Design review of a minibinder against a Paenibacillus JAB domain-containing protein

The target was a JAB domain-containing protein from an unclassified Paenibacillus.

Target sequence: MMKVANVIFMDKMVENEIYSHCIRKLNCHYMPEETMEQQAFGLVGGRIDNNVLSVQMVIPLCENFRYDQSMRDDMNEAIINYSIPAELAVEERAWTASPKEVQKALALFDKYDLSLIGSYHMHHENSWNGIQSKELPSKLDEYLARDSEMVMFIVYISDTGEAKVRAFYEGKLGEEIKIFLK

Starting binder sequence: MEEEKLEEIIELFRRRGYESYEPILIIYIRLRRKVQQQKNKEEKKEILEEFIEVLKENPDKAKRFIAMLKEDGFLFKVSDGVRKKLYEIIR

The predicted pose of the binder on its target:
């Protein structure tokens, strides 16, 4: 994967799919296969040409695998070590993509000759009481994304329903990549 | 896209391949990408066989990695020979 991409192009339709997913989960309108949480996570696929990323497709994920025995304790430890204290219990925070859903998404990207660019997840105004801007990745986000060579898209939804998305290479505060809507 | 480097994936496995599920998923994704970047079946097999030799360096640690991939349904398209070698590590 290219590191230090200079720009991202994203279709307005794709951006709307991301926002629709996030808003639906915030409104507790869950599909039958979804974990019933006000969290939204998805995978981002597209094309890479030199230092330009063109987002072509997003795949919303349904299952929060973070509760599986194989990883629950490790995620709890990461939350304790890297996140800002919050009112929610450690066991009620964070998201982990299910392996089966990741595999299915990769196969779908292959079918359309797309590459996995990264992931998106939602930061809602009321889900986070830290001192950092909720438009930015947290220390936990950066920790979880290390070595991934993927772009983390942070989707901020305000209390008034305003939405924006920003992109950070491996969740690093100093490595934001500008997004242009088309 | 910049080509994946197998030596970096191996180093990542040796450093983090036992820490938690997330590094294992990252390693899987990057290894899959490296295999897919190869032009033919023989080159793909060669990459996988080289990674298998890394797994054999510490069979107890390799068993956890392989079991997580198997139990989590992570699939690559691998030859029967490669699959047999993976199962021999976990016996």
């Amino acid at each position: 994967m290219m590191k230090v991409a200079n720009v991202i192009f994203m279709d307005k339709m794709v951006e709307n799919e991301i926002y629709s997913h996030c808003i639906r989960k915030l409104n507790c309108h869950y599909m039958p296969e979804e974990t019933m949480e006000q969290q939204a996570f998805g995978l981002v696929g597209g094309r890479i040409d030199n230092n330009v990323l063109s987002v072509q497709m997003v795949i919303p994920l349904c299952e929060n695998f973070r509760y599986d025995q194989s990883m629950r304790d490790d995620m709890n430890e990461a939350i304790i070590n890297y996140s800002i204290p919050a009112e929610l219990a450690v066991e009620e925070r964070a998201w982990t993509a299910s392996p089966k859903e990741v595999q299915k998404a990769l196969a779908l990207f292959d079918k359309y000759d797309l590459s996995l660019i990264g992931s998106y997840h939602m930061h809602h105004e009321n889900s986070w009481n830290g001192i950092q801007s909720k438009e930015l990745p947290s220390k936990l986000d950066e920790y979880l994304a290390r070595d991934s060579e993927m772009v983390m898209f942070i989707v901020y939804i305000s209390d008034t329903g305003e939405a924006k998305v920003r992109a950070f290479y491996e969740g690093k505060l100093g490595e934001e990549i500008k997004i242009f809507l088309k | 896209m910049e080509e994946e480097k197998l030596e970096e994936i191996i180093e990542l496995f040796r450093r983090r391949g036992y820490e938690s599920y997330e590094p294992i998923l990252i390693i899987y994704i990057r290894l899959r990408r490296k295999v897919q970047q190869q032009k033919n079946k023989e080159e793909k097999k060669e990459i996988l066989e080289e990674f298998i030799e890394v797994l054999k360096e510490n069979p107890d640690k390799a068993k956890r990695f392989i079991a997580m991939l198997k139990e989590d349904g992570f699939l690559f398209k691998v030859s029967d020979g490669v699959r047999k070698k993976l199962y021999e590590i976990i016996r």

All structures and outcomes here were computed rather than measured, so every statement about binding is a prediction drawn from a modelled interface.

R64I changed an arginine in the binder's fourth helix that formed a salt bridge with target Asp74. Once it was introduced, the predicted interaction weakened greatly, and the starting design remained the baseline. The model could no longer place the binder reliably. Isoleucine cannot pair with a carboxylate, so losing the salt bridge was a plausible cause.

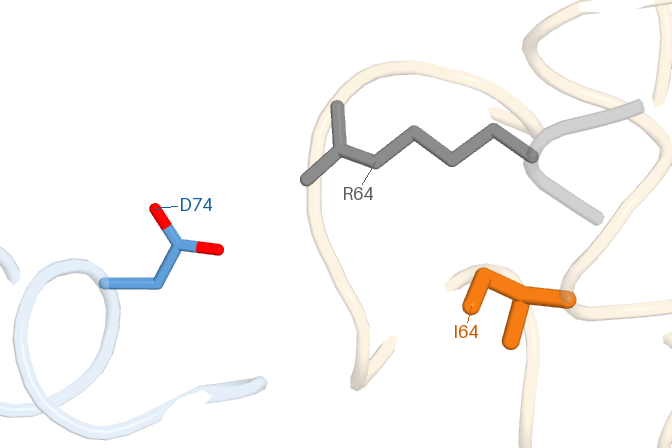
R64I overlaid on the baseline pose near target Asp74, with the old side chain in gray, the new one in orange and target residues in blue. Dashes in these pictures mark polar contacts in a single prediction; the text follows the consensus of the predictions, so the two can differ.

I9L altered a residue in the binder's first helix that had no lasting contact with the target. It was predicted to improve binding, and the variant became the baseline. Leu9 also stayed off the target. Elsewhere, binder Tyr21 gained contact with target Ser70 while losing Thr96 and its hydrogen bond to the Ala97 backbone, and binder Glu8 no longer sat near the like-charged target Glu149. Leucine suits helices better than isoleucine and may have settled the binder's fold.

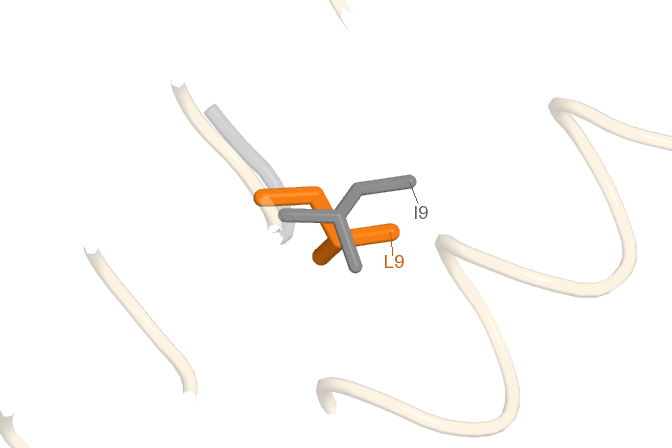
I9L, with no target residue close enough to be drawn.

E22F replaced a glutamate in the binder's second helix that rested against target Leu144. In our computational screen, it was predicted to strengthen binding, and it was carried forward. Phe22 kept Leu144 and added target Met71, Asp74 and Met75, although binder Arg16 lost its packing against target Arg146. An aromatic ring likely suited this largely nonpolar patch better than a carboxylate, particularly with the acidic Asp74 nearby.

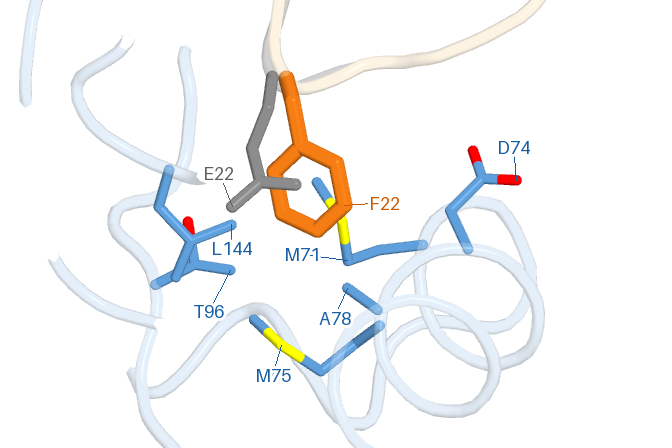
E22F with target Met71, Asp74, Met75 and Leu144.

E71G removed a side chain in the binder's fourth helix that only grazed target Gln103. For this variant, predicted affinity fell far below the baseline, and no dependable complex emerged. So faint a contact hardly explained the drop. More likely, the flexibility of glycine destabilized the helix.

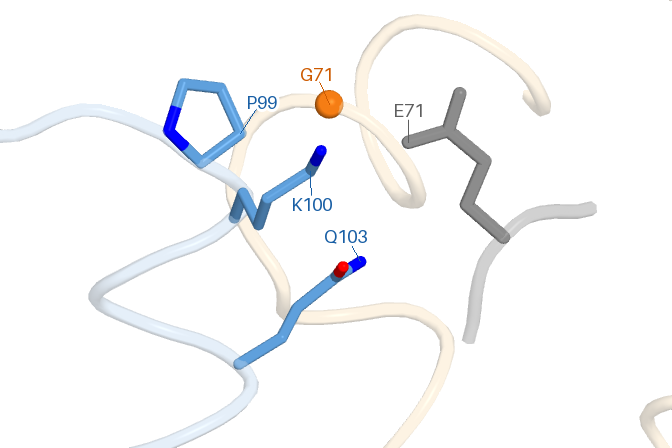
E71G overlaid on the baseline pose near target Pro99, Lys100 and Gln103.

Y21R+L25A changed two residues of the binder's second helix. Tyr21 lay against target Phe65, Ser70, Met71 and Pro99, and Leu25 against Pro99 and Val102. With this variant, binding was expected to decrease sharply relative to the baseline. Its position on the target became uncertain. Putting a charge into a hydrophobic patch and shortening its neighbor could each have hurt, but their effects were not separated.

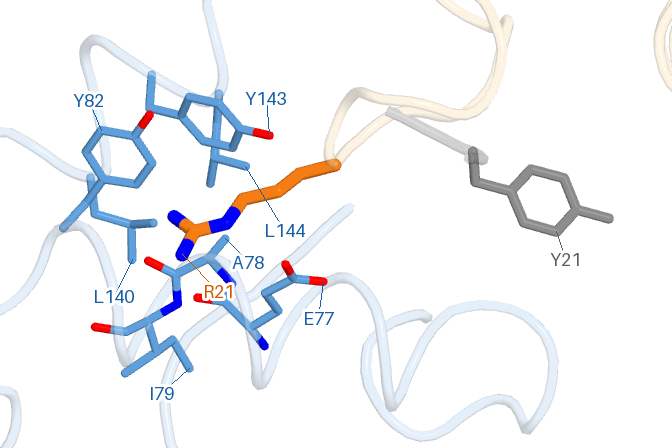
Y21R overlaid on the baseline pose, with target residues including Glu77, Tyr82, Tyr143 and Leu144.

L12I+E71D changed binder Leu12, which leaned on target Asp147, and binder Glu71, at the fringe of target Gln103. The model said the pair weakened the interface, and it was not kept. Ile12 still met Asp147, while Asp71 made no lasting target contact. Binder Arg16 regained its packing with target Arg146, and binder Ile29 lost contact with target Met150. Both new residues favor helices less than those they replaced, which may have mattered, though neither was tested alone.

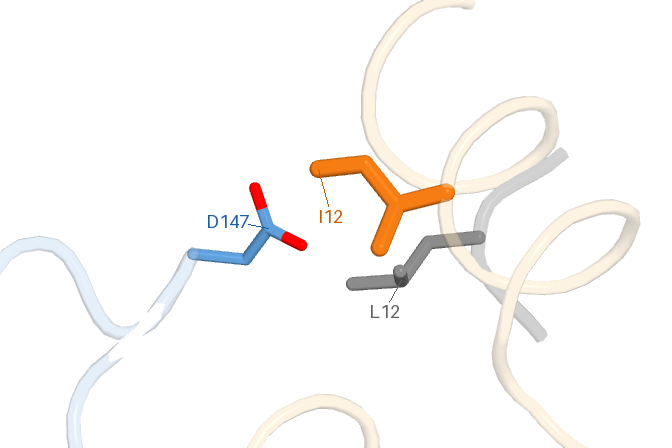
L12I beside target Asp147.

R32Y replaced an arginine in the binder's second helix that lay along target Leu106 and formed a salt bridge with Asp110. Once it was introduced, the modelled interaction became far weaker, with no trustworthy binding geometry. Arginine offers both a nonpolar stem for the leucine and a charged tip for the aspartate, and tyrosine presumably could not fill both roles.

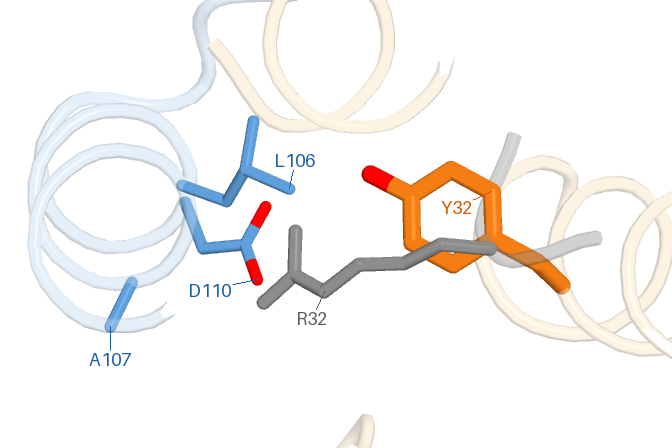
R32Y overlaid on the baseline pose near target Leu106, Ala107 and Asp110.

I10A+F74Y combined changes at Ile10 in the binder's first helix, which had no regular target contact, and Phe74 in its fifth, which touched target Ala107. The pair was predicted to impair binding severely. The model could not settle on a docked arrangement. Alanine may have left a cavity within the binder, or the added hydroxyl may have fitted poorly in nonpolar surroundings, and the result could not distinguish the two.

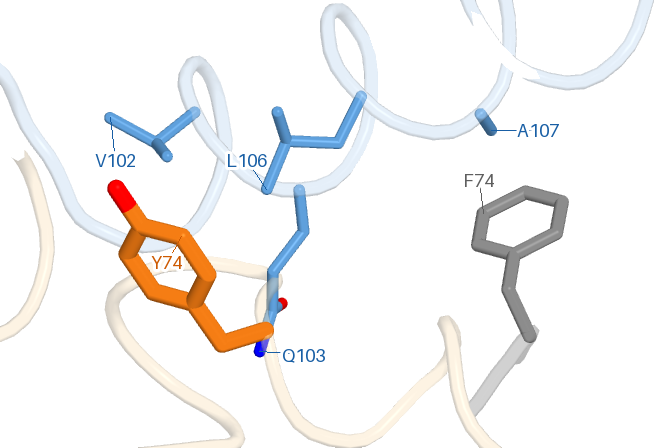
F74Y overlaid on the baseline pose near target Val102, Gln103, Leu106 and Ala107.

Q36R+R91K changed Gln36 in the binder's second helix, which hydrogen-bonded to target Asp110, and the binder's terminal Arg91, which had no stable target contact. The screen predicted stronger binding, and both changes entered the baseline. Arg36 formed salt bridges with target Asp110 and Asp113 and hydrogen bonds to Ser115 and the Leu114 backbone. Lys91 remained off the interface. A long, positive side chain reaching this acidic edge was the likelier explanation, but no variant isolated it.

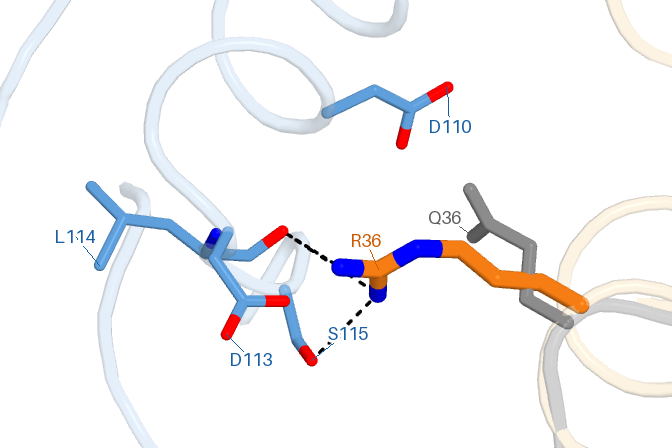
Q36R with target Asp110, Asp113, Leu114 and Ser115.

Q37E changed the next residue along that binder helix, a glutamine with no persistent target contact. For this variant, predicted affinity fell steeply against the baseline, and the binder's placement was unreliable. No lost contact of Gln37 could account for this. A negative charge beside Arg36 may have competed for that arginine or been repelled by the acidic target surface.

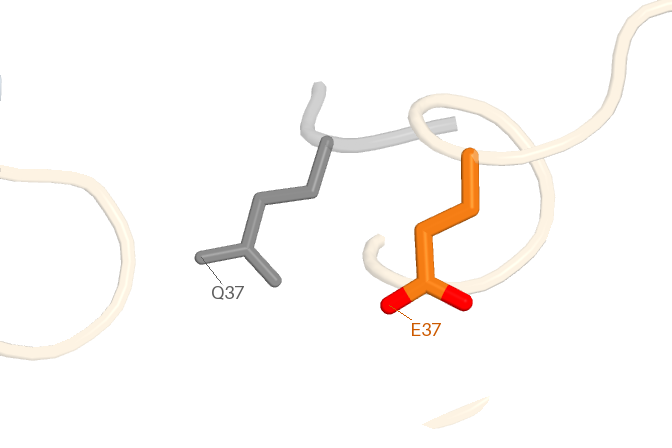
Q37E overlaid on the baseline pose, with no target residue close enough to be drawn.

K41E reversed a charge in the binder's third helix, at a position that did not engage the target. With this variant, binding was expected to decrease relative to the baseline, so it was set aside. Glu41 made no stable contact either, but binder Arg36 lost its hydrogen bond to target Ser115. The effect appeared indirect, perhaps because a less positive binder complemented the target's acidic patches less well.

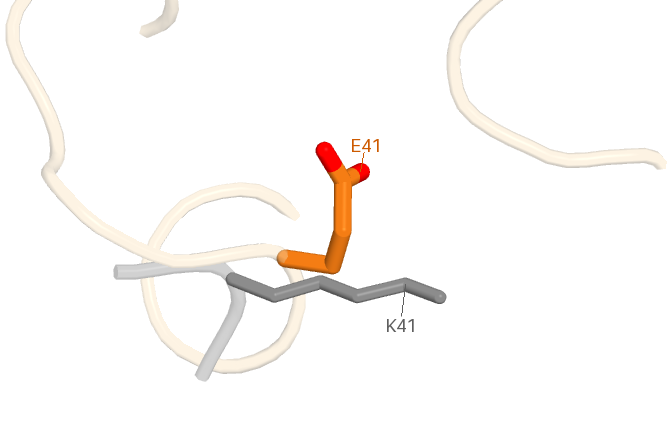
K41E, with no target residue close enough to be drawn.

R32Y was then tried on the baseline containing Arg36, where binder Arg32 still met target Leu106 and Asp110. The model said it greatly weakened the interface, again leaving no credible pose. Arg36 apparently could not stand in for Arg32, even though both reached Asp110.

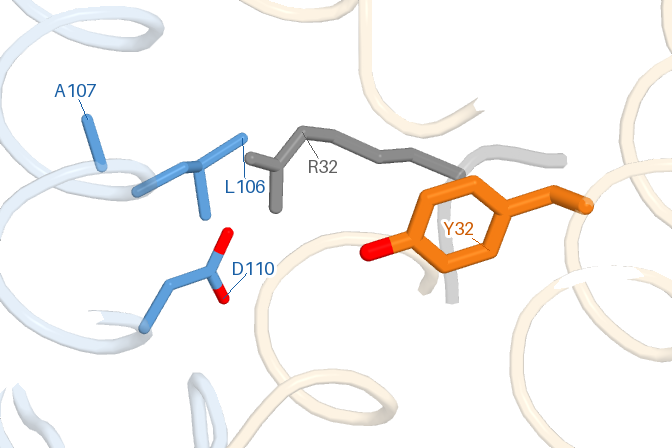
R32Y overlaid on the updated baseline pose near target Leu106, Ala107 and Asp110.

S20K lengthened a loop residue just before the binder's second helix that sat against target Asp74. Once it was introduced, the predicted interaction weakened drastically, and the complex could not be modelled with confidence. Although lysine complements aspartate in charge, it may have been too bulky here, or serine may have been needed to shape the start of the helix.

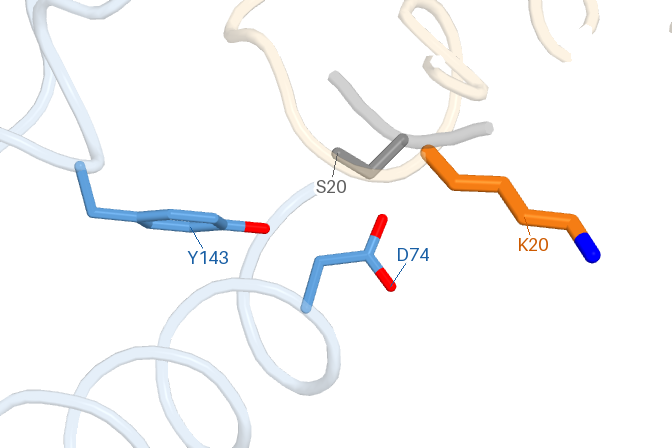
S20K near target Asp74 and Tyr143.

E8D shortened a glutamate in the binder's first helix that by then made no consistent target contact. It was predicted to impair binding heavily, and the model found no convincing way to dock the variant. The contacts did not explain this, though aspartate's poorer fit in helices may have contributed.

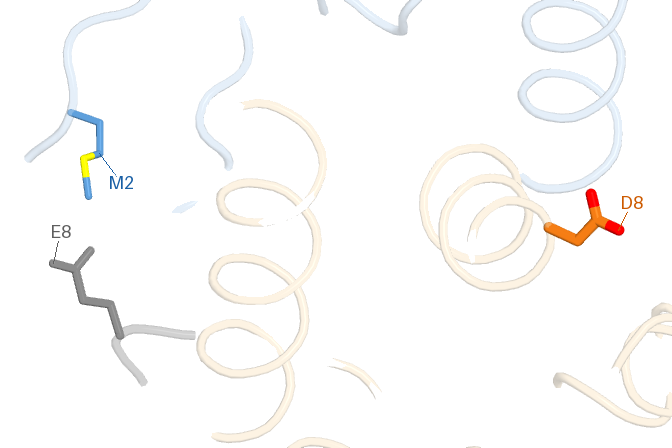
E8D overlaid on the baseline pose near target Met2.

L25Y+R33M again involved the binder's second helix. Leu25 touched target Val102, while Arg33 formed a salt bridge with target Glu149 and hydrogen-bonded to its backbone. In the screen, the pair was predicted to weaken binding greatly, and no well-defined pose remained. Tyrosine may have crowded Val102, and methionine could not reproduce the arginine's polar bonds. Either or both could have been responsible.

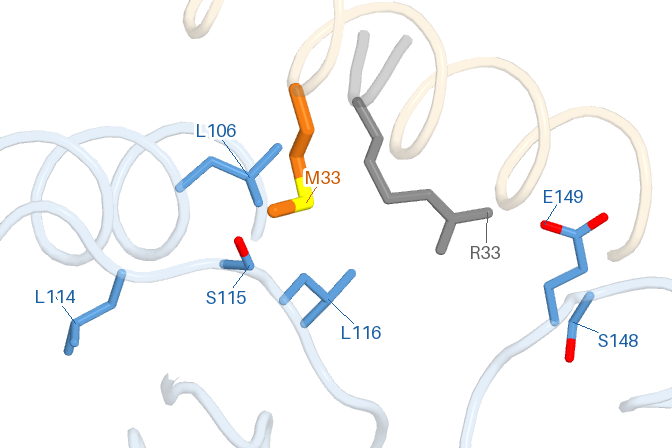
R33M with target residues including Leu116, Ser148 and Glu149.

Y21F removed the hydroxyl from binder Tyr21, whose side chain lay against target Phe65, Met71 and Pro99. For this variant, predicted affinity stayed about level, and the baseline kept its tyrosine. Phe21 held the same partners and added a hydrogen bond from its backbone to target Asp74. Meanwhile, binder Ser20 lost contact with Asp74, and binder Tyr28 lost its hydrogen bond to target Gln103. The ring seemed to matter more than the hydroxyl.

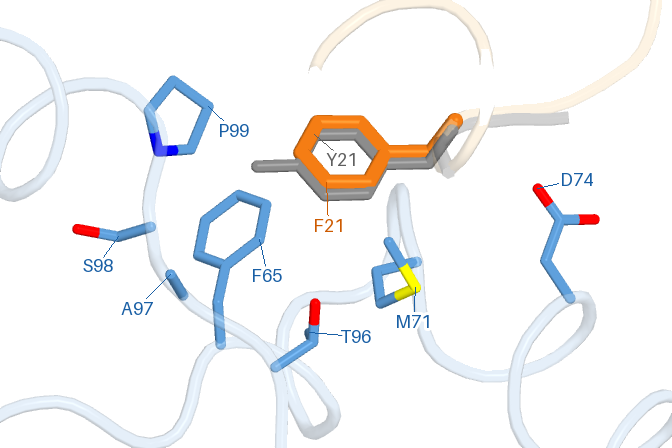
Y21F with target residues including Phe65, Met71, Asp74 and Pro99.

M68Y replaced a methionine in the binder's fourth helix that touched target Pro99 and hydrogen-bonded through its backbone to target Gln103. With this variant, binding was expected to drop far below the baseline. Tyr68 kept Pro99 but not the hydrogen bond. Binder Arg15 gained a salt bridge with target Asp147, but binder Tyr21 lost Pro99, and binder Arg36 lost its bonds to target Asp113 and the Leu114 backbone. The rigid ring probably shifted the binder enough to disturb distant contacts.

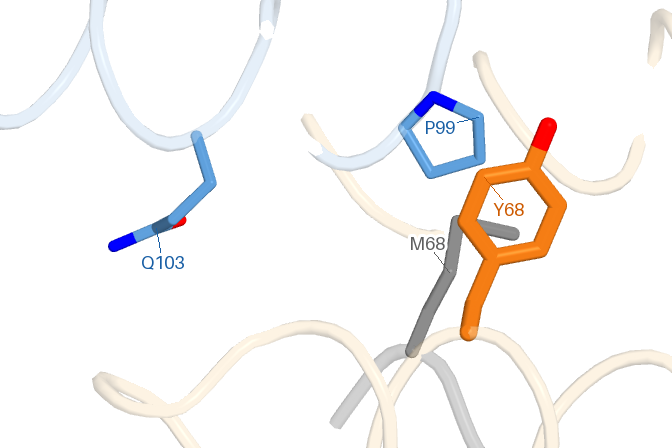
M68Y beside target Pro99 and Gln103.

The best design overall carried I9L+E22F+Q36R+R91K. It was predicted to bind far better than the starting design, with a confidently modelled interface.

Final binder sequence: MEEEKLEELIELFRRRGYESYFPILIIYIRLRRKVRQQKNKEEKKEILEEFIEVLKENPDKAKRFIAMLKEDGFLFKVSDGVRKKLYEIIK

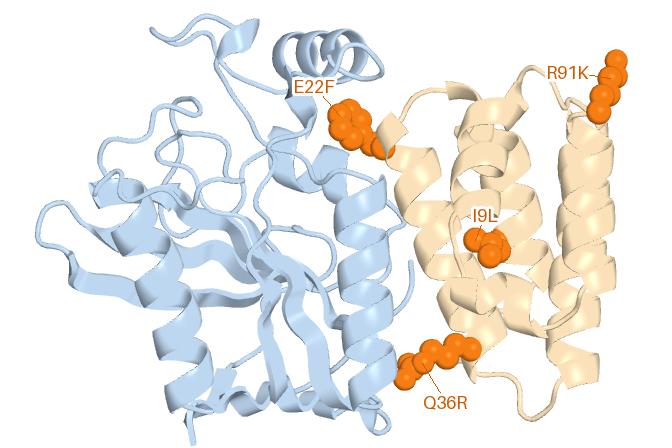
The final complex, with the target in pale blue, the binder in pale orange and side chains that differ from the start as orange spheres.

For this target, the predictions favored a binder whose second helix joined a hydrophobic stretch to a row of arginines. Binder position 21 accepted tyrosine or phenylalanine against target Phe65, Met71 and Pro99, and position 22 preferred phenylalanine to glutamate against target Met71, Met75 and Leu144. Binder Leu25 and Ile29 covered target Val102, Tyr28 met target Gln103 and Leu106, and the flexible Met68 lay against target Pro99. Around these, binder Arg16 paired with target Asp147, Arg30 and Arg33 with target Glu149, Arg32 with target Asp110, and Arg36 with both Asp110 and Asp113.

The predictions also favored keeping serine at binder position 20, leucine at 9 and arginine at 64, although Arg64's salt bridge was seen in the starting model and not in the final one. They argued against tyrosine at 32 or 68, new acidic residues at 37 or 41, and helix-weakening changes such as glycine at 71 or aspartate at 8. Several positions with little or no target contact proved sensitive in the models, so distance from the interface did not make a change safe.